# A minibinder on the strands and helical tail of an FHA domain protein

The surface covered by the binder had two adjoining parts: a set of strands with a neighbouring loop, and a helical stretch near the target's C-terminus. The target was an FHA domain-containing protein from Bdelloidea, and the sequence used may represent a single domain of it. The binder was a 63-residue miniprotein with two helices joined by a loop.

Target sequence: MKGFLHSQDGSYAFPLGPKVTTIGRENCDISINNNNVDNQHALIEFDDEQRCFILKDLNSSTGTYVHDCRVQNAAVRLNNEDVIRFGFNGLPLEFRIEQQQQEAFYDNVLKIS

Starting binder sequence: NPPSEKEREELMKILKGLAAIFGELLKIKREAEGKNPLLYFKTFMALEGLKKIMEKVIKRIKQ

Modelled complex:
């Protein structure tokens, strides 16, 4: 299972790490150059037991938003196509999941074609 | 309304063409893995769209 944060215009896609991906203005895996984003603003971690990605706000000064719902100093499970903002006026980033079904689908099509 | 034998033959030809495209996109995605994250993601998205189209064709063939 692979996760991505991507811009809505498709110009940026950031692969999420297998454990933790840090998000913020400084010394983070995803750097956001915006004064409304804390140096250490949020992180996304993969939960091995639930097989899902968890977004955690690190008590940010401006909040983290999922579909315009504020996540303050809390954690939320990410669903495919969720739209995330870091700060209330942050650029929207879409979360996408790849569950590696494309290879299996192709093999099955080759059997019937 | 199930497809005729002739319609099923034409749908199978379409599916073979789509499968060839799908296979080429998989090669591009595999080569981009770990090297070009944007290309990887874009080919992943294209493959998801093509899969949906191919699933509709398969469903029609198997009616």
């Amino acid at each position: 299972m692979k996760g991505f944060l991507h811009s809505q215009d498709g110009s940026y896609a950031f692969p999420l790490g297998p454990k933790v991906t840090t998000i913020g203005r400084e010394n983070c895996d995803i750097s956001i150059n915006n004064n409304n984003v804390d140096n250490q603003h949020a992180l996304i971690e993969f939960d091995d037991e639930q097989r899902c990605f968890i977004l955690k706000d690190l008590n940010s000064s401006t909040g983290t938003y999922v579909h315009d719902c504020r996540v303050q100093n809390a954690a939320v499970r990410l669903n495919n196509e969720d739209v995330i903002r870091f700060g209330f006026n942050g650029l929207p980033l879409e979360f996408r999941i790849e569950q590696q079904q494309q290879e299996a689908f192709y093999d099955n099509v080759l059997k019937i074609s | 309304n199930p497809p005729s034998e002739k319609e099923r033959e034409e749908l199978m030809k379409i599916l073979k063409g789509l499968a060839a495209i799908f296979g080429e996109l998989l090669k591009i995605k595999r080569e981009a893995e770990g090297k070009n994250p944007l290309l990887y993601f874009k080919t992943f998205m294209a493959l998801e769209g093509l899969k949906k189209i191919m699933e509709k064709v398969i469903k029609r063939i198997k009616q």

All structures and binding effects described here were computed, and none was measured in a laboratory. Each step introduced one mutation into the binder of the best design so far and was compared with that design.

## Contacts along the two binder helices

Step 1 changed glutamate 48 to tyrosine in helix 2, where the glutamate hydrogen-bonded to target Gln102. The mutation was predicted to weaken binding greatly. The tyrosine only grazed target Glu81, Arg96 and Gln102, while binder Tyr40 lost its hydrogen bond to target Lys2 and its packing on Glu98. A bulky, uncharged ring probably fitted this polar site poorly.

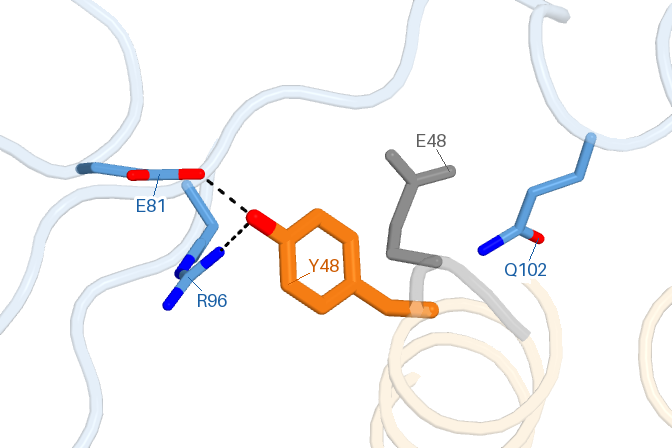
Glutamate 48 to tyrosine near target Glu81, Arg96 and Gln102, with the old side chain gray, the new one orange and target residues blue. The close-ups each come from a single predicted structure, whose polar contacts are dashed; the description keeps to bonds found in a majority of the models.

In step 2, lysine 16 to glutamine replaced a helix 1 residue that packed on Ser113, the target's last residue. The design ranked lower. Glutamine made only marginal contact with the serine, suggesting that lysine's longer reach, or possibly its positive charge, suited this end of the target.

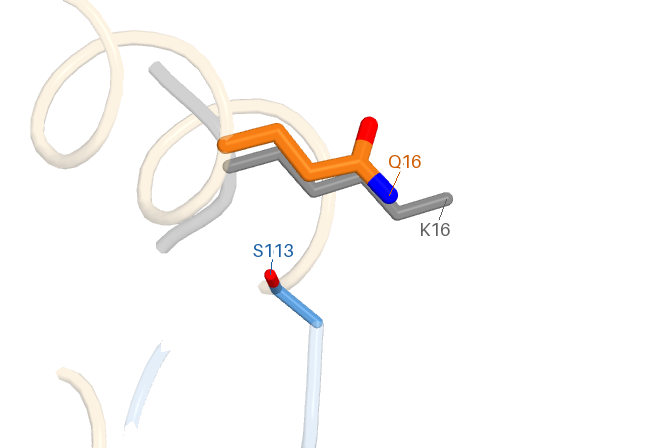
Lysine 16 to glutamine beside target Ser113.

Step 3 was phenylalanine 44 to glutamine. This helix 2 residue packed on target Glu98 and Gln102 and had a backbone hydrogen bond with Gln102. The change was computed to be highly unfavorable. The binder could no longer be placed with confidence, so there were no new contacts to interpret, but the loss of a broad, flat packing surface was a plausible cause.

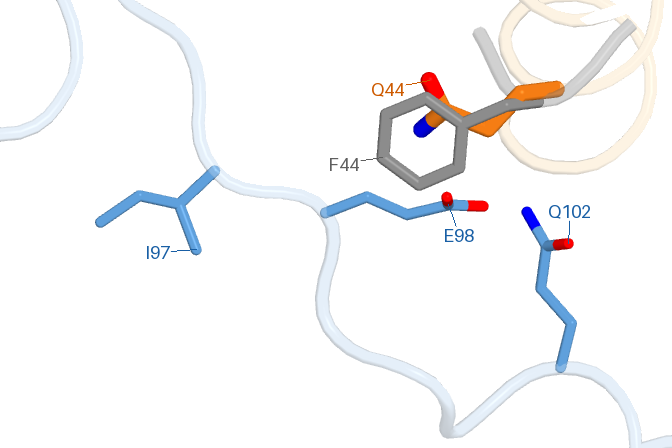
Phenylalanine 44 to glutamine, shown with target Ile97, Glu98 and Gln102.

Leucine 26 to alanine, in step 4, altered a helix 1 side chain lying against Glu103 and Tyr106 of the target helix. This design ranked far lower. Its placement on the target was also uncertain. A methyl group presumably could not supply the nonpolar packing that leucine had offered the tyrosine ring.

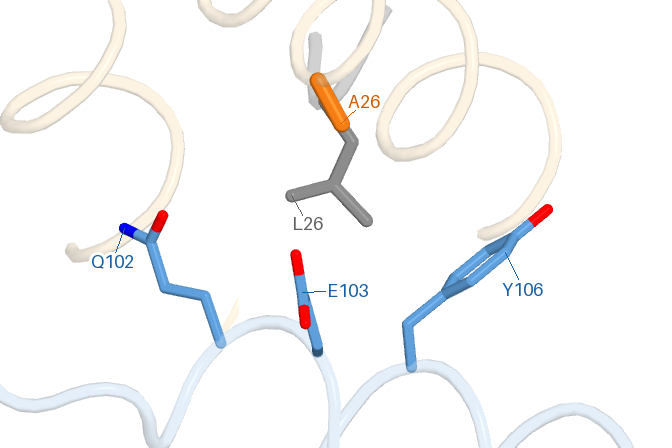
Leucine 26 to alanine, shown with target Gln102, Glu103 and Tyr106.

Step 5 changed leucine 38 to proline near the start of helix 2, where the leucine rested on target loop residues Ser11 and Tyr12. Binding was predicted to weaken sharply. Proline made no lasting contact with the target, and binder Tyr40 lost both its packing and its hydrogen bond with target Lys2. Besides having less reach, proline restricts the backbone and may have disturbed the start of the helix.

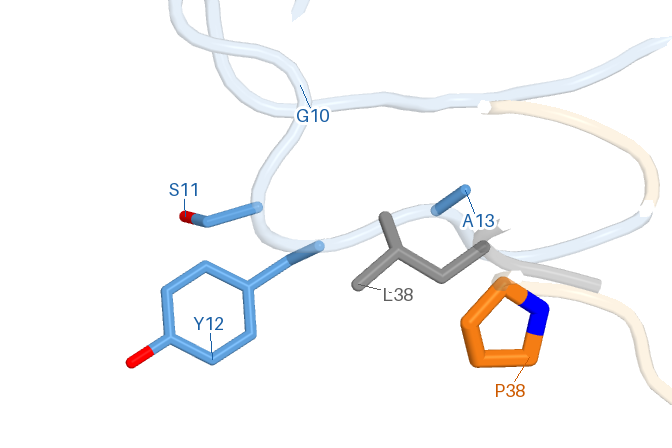
Leucine 38 to proline beside target Gly10, Ser11, Tyr12 and Ala13.

## Helix 1 against the target helix

Binder Phe22 lay against target Gln102, Phe105 and Tyr106, and step 6 changed this phenylalanine 22 to serine. The result ranked far below the best design so far. The binder shifted, leaving the serine only brushing target Thr22. Binder Met12 and Lys16 left target Ser113, and binder Lys29 lost its hydrogen bond to Gln102. The ring had probably helped hold helix 1 against the target's aromatic side chains.

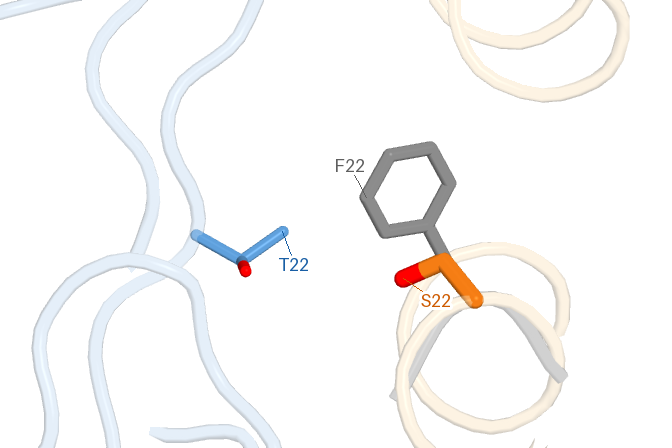
Phenylalanine 22 to serine near target Thr22, with the old binder superimposed on the new pose.

Step 7 tested phenylalanine 22 to tyrosine, adding a hydroxyl to the ring that faced those same residues of the target helix. The mutation was computed to be unfavorable. The tyrosine instead packed on target Thr22 and Asp29 and hydrogen-bonded to Asp29, while binder Leu38 lost contact with target Ser11. The original site appeared to prefer a wholly nonpolar ring, and the new hydrogen bond did not make up for leaving it.

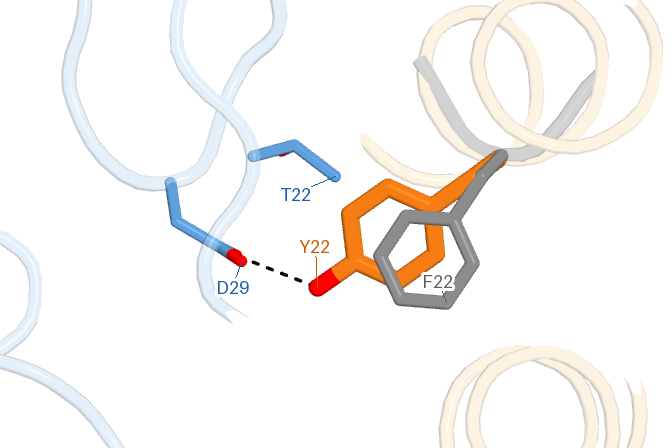
Phenylalanine 22 to tyrosine with target Thr22 and Asp29, the old binder being overlaid on the new pose.

## Helix 2 across the target strands and helix

Step 8 changed phenylalanine 41 to isoleucine. The ring had spanned Phe4, His6, Ala13 and Arg96 on the target strands. A large loss of binding strength was predicted. Isoleucine packed on target Pro15 instead, and its neighbours changed partners: binder Phe44 gained target Phe4, binder Met45 gained Tyr12 and Ala13, and binder Pro37 and Leu38 lost their packing. The shorter, branched side chain seemed unable to hold helix 2 in its original position.

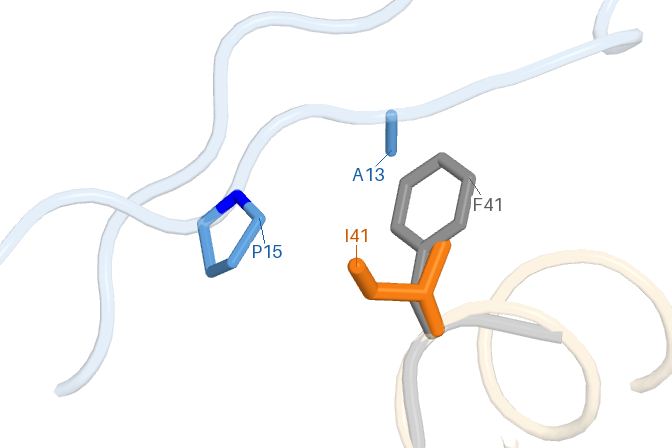
Isoleucine in place of phenylalanine 41 near target Ala13 and Pro15, with the old binder superimposed on the new pose.

Toward the far end of helix 2, step 9 changed isoleucine 58 to alanine, at a position that packed on target Phe105. The design ranked lower. Alanine kept no stable target contact, and in helix 1, Met12 came away from target Ser113 and Leu15 from Val109. Nonpolar bulk here may therefore have supported the packing of both binder helices.

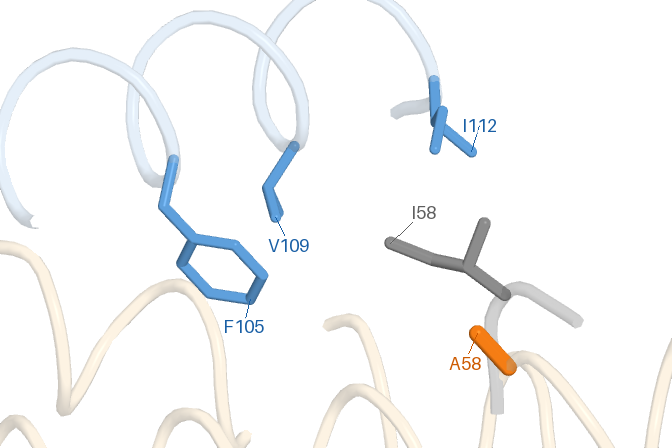
Isoleucine 58 to alanine, shown with target Phe105, Val109 and Ile112.

Step 10 made the mutation phenylalanine 44 to isoleucine, replacing the ring that lay on target Glu98 and Gln102. This was computed to be strongly unfavorable. Isoleucine packed on target Phe4 and Glu98, and the backbone hydrogen bond with Gln102 survived. However, Glu98 lost its salt bridge with binder Lys29 and its hydrogen bond and packing with binder Tyr40. The flat ring may have been needed to position this glutamate for its other partners.

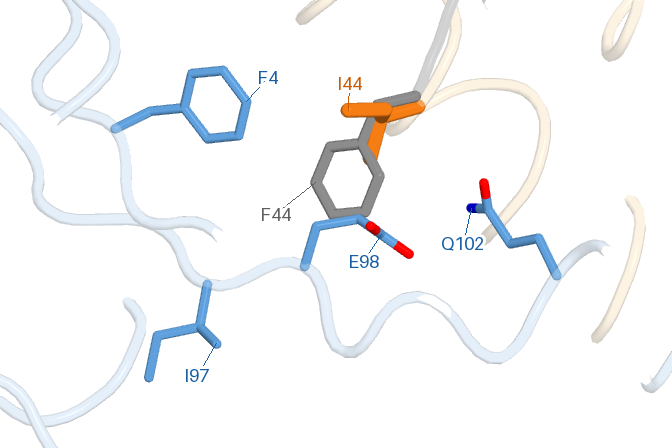
Phenylalanine 44 to isoleucine among target Phe4, Ile97, Glu98 and Gln102.

In step 11, phenylalanine 41 to leucine put a different aliphatic side chain where the ring met target Phe4, His6, Ala13 and Arg96. The design ranked much lower. Leucine still reached Phe4, His6 and Ala13, but neither it nor binder Met45 packed on Arg96. Together with the isoleucine result, this suggested that the patch called for an aromatic ring's breadth as well as its nonpolar character.

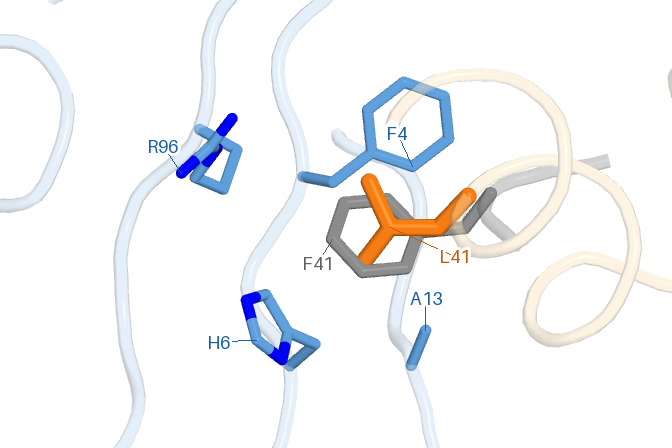
Phenylalanine 41 to leucine over target Phe4, His6, Ala13 and Arg96.

Step 12 changed methionine 45 to isoleucine, one helical turn along, where the methionine packed on target Arg96. The mutation was predicted to strengthen binding and was carried forward in the new best design so far. Isoleucine scarcely reached Arg96, so the contacts did not explain the gain. A less flexible side chain may have been cheaper to hold in place.

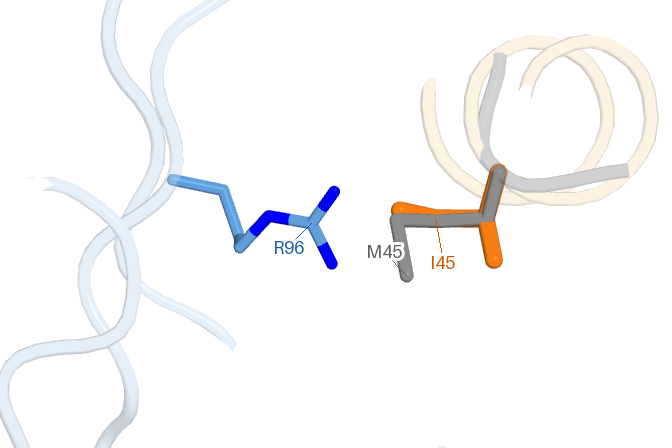
Methionine 45 to isoleucine beside target Arg96.

With Ile45 present, step 13 changed phenylalanine 44 to leucine, again at the contact with target Glu98 and Gln102. Predicted binding weakened greatly. Leucine packed on target Phe4 and Glu98 but lost the contacts with Gln102, and binder Glu48 exchanged its hydrogen bond to Gln102 for a salt bridge with Arg96. Glutamine, isoleucine and leucine had all ranked far below phenylalanine, which pointed to a need for the ring's size and shape.

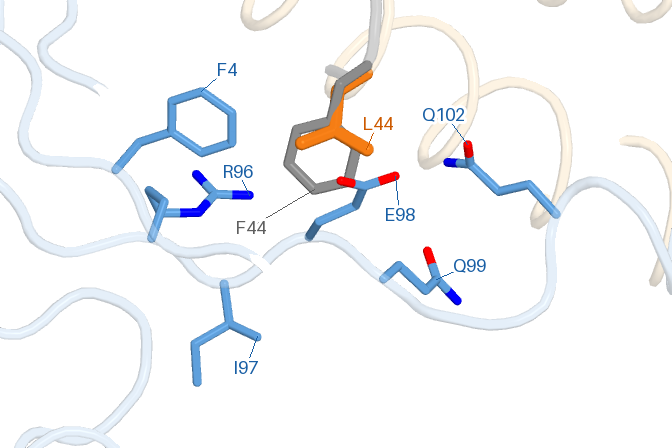
Phenylalanine 44 to leucine, shown with target Phe4, Arg96, Glu98 and Gln102.

Glycine 49 to alanine, in step 14, added a methyl group at a helix 2 position with no regular target contact. The ranking was essentially unchanged, and glycine was retained. Alanine likewise stayed clear of the target. Although it generally stabilizes helices better than glycine, no benefit was evident here.

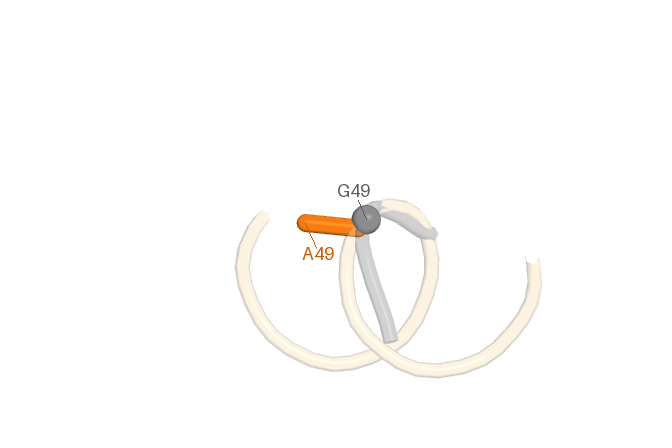
Glycine 49 to alanine, with no target residue close enough to be drawn.

## Around the target helix and the adjacent charged residues

Step 15 changed leucine 26 to arginine, placing a positive charge where helix 1 packed on target Glu103 and Tyr106. The mutation was computed to be very unfavorable. The binder adopted a different pose, in which the arginine packed on target Cys28, hydrogen-bonded to its backbone and formed a salt bridge with Asp29. As with alanine, the likely problem was the loss of leucine's nonpolar fit, despite the nearby glutamate.

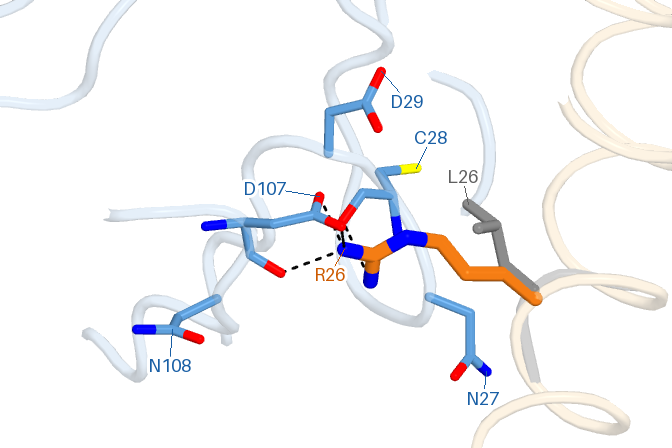
Leucine 26 to arginine near target Asn27, Cys28 and Asp29, with the old binder overlaid on the new pose.

Tyrosine 40 to phenylalanine followed in step 16. This helix 2 residue packed on target Lys2, Phe4 and Glu98 and hydrogen-bonded to Lys2 and Glu98. The design ranked far lower. Phenylalanine kept only the packing on Phe4. Because the two side chains differ solely by a hydroxyl, that group probably anchored the ring between the charged target residues.

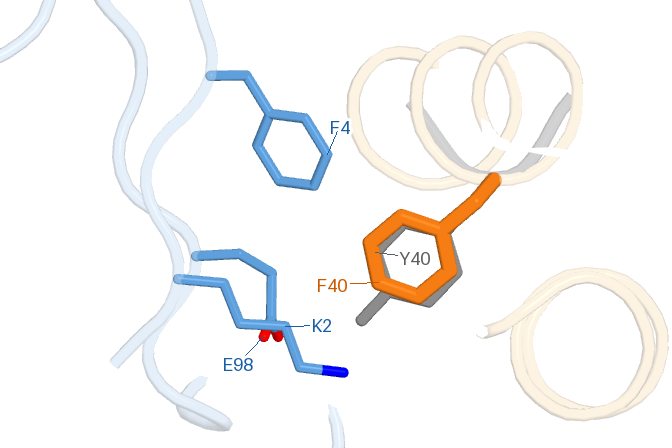
Tyrosine 40 to phenylalanine with target Lys2, Phe4 and Glu98.

Step 17 changed lysine 51 to glutamine, at a helix 2 position that packed on target Phe105. Binding was predicted to strengthen, and the mutation joined Ile45 in the best design so far. Glutamine still packed on Phe105. Binder Glu48 switched from its hydrogen bond with target Gln102 to a salt bridge with Arg96, and binder Phe44 stopped packing on Gln102. Removing a nearby positive charge may have freed Glu48 to pair with the arginine, although the same switch had accompanied a large loss in step 13 and so did not guarantee a gain.

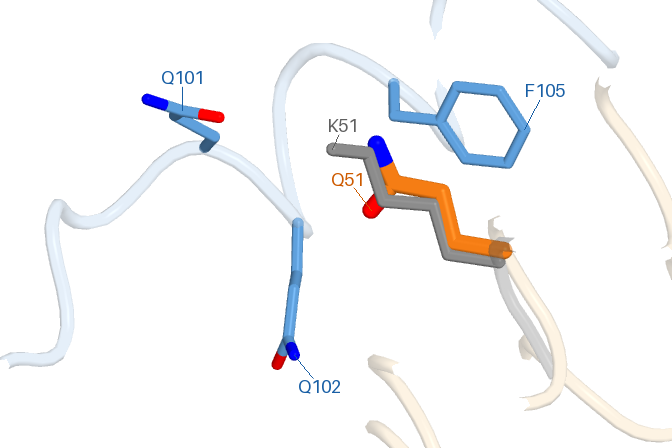
Lysine 51 to glutamine beside target Gln101, Gln102 and Phe105.

In step 18, glutamate 48 to aspartate shortened the side chain that now formed the salt bridge with target Arg96. The design ranked lower, and glutamate was kept. Aspartate preserved the salt bridge, so the contacts alone did not account for the drop. Glutamate's extra length may have allowed a better geometry.

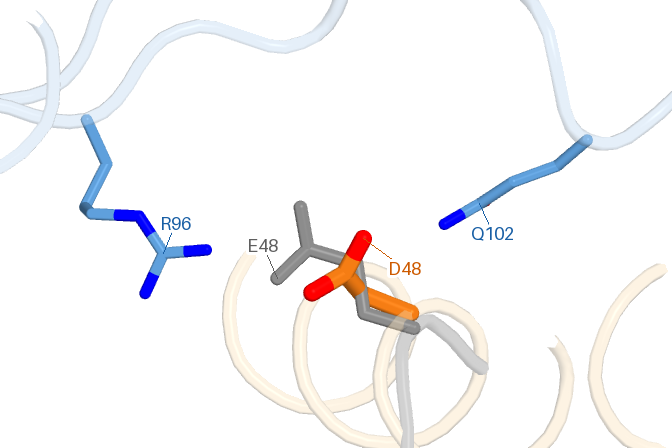
Glutamate 48 to aspartate, shown with target Arg96 and Gln102.

## The final complex

The best design overall came from step 17 and carried methionine 45 to isoleucine and lysine 51 to glutamine. It ranked far higher than the starting design, and its interface was predicted with confidence. In this model, binder Lys42 also packed on target Gly10 and hydrogen-bonded to its backbone.

Final binder sequence: NPPSEKEREELMKILKGLAAIFGELLKIKREAEGKNPLLYFKTFIALEGLQKIMEKVIKRIKQ

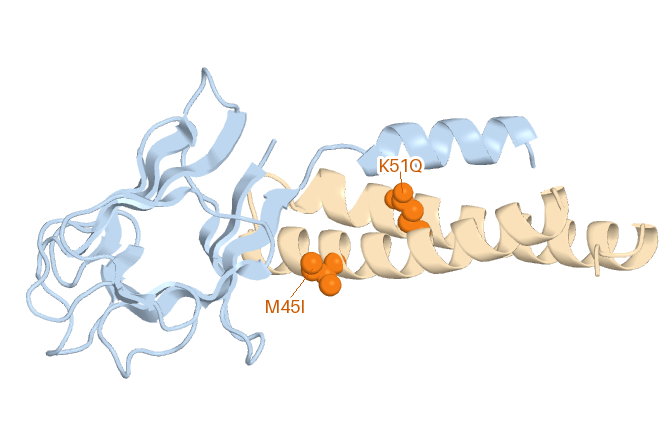
The whole final complex, with the target pale blue, the binder pale orange and the side chains that differ from the start as orange spheres.

## What the target wants from a binder

On the target strands, the predictions favored a cluster of binder aromatics: Phe41 across Phe4, His6, Ala13 and Arg96, Phe44 against Glu98, and Tyr40 with its hydroxyl engaging Lys2 and Glu98. Beside them, binder Leu38 was preferred to proline against the target loop.

Along the target helix, they favored nonpolar side chains of sufficient size, with binder Phe22 against Phe105 and Tyr106, Leu26 against Glu103 and Tyr106, and Ile58 against Phe105. Elsewhere on the binder, they preferred lysine at position 16, isoleucine at 45, a full-length glutamate at 48 and neutral glutamine at 51. Salt bridges from binder Lys29, Arg30 and Glu33 to target Glu98, Glu103 and Lys2, respectively, were present in both the starting and final models, but those binder positions were not mutated.

The predictions argued against replacing the aromatic rings with smaller side chains, shrinking the nonpolar contacts, adding a hydroxyl at position 22 or a positive charge at 26, and removing the hydroxyl at 40. They favored keeping this central packing intact and adjusting the residues around it.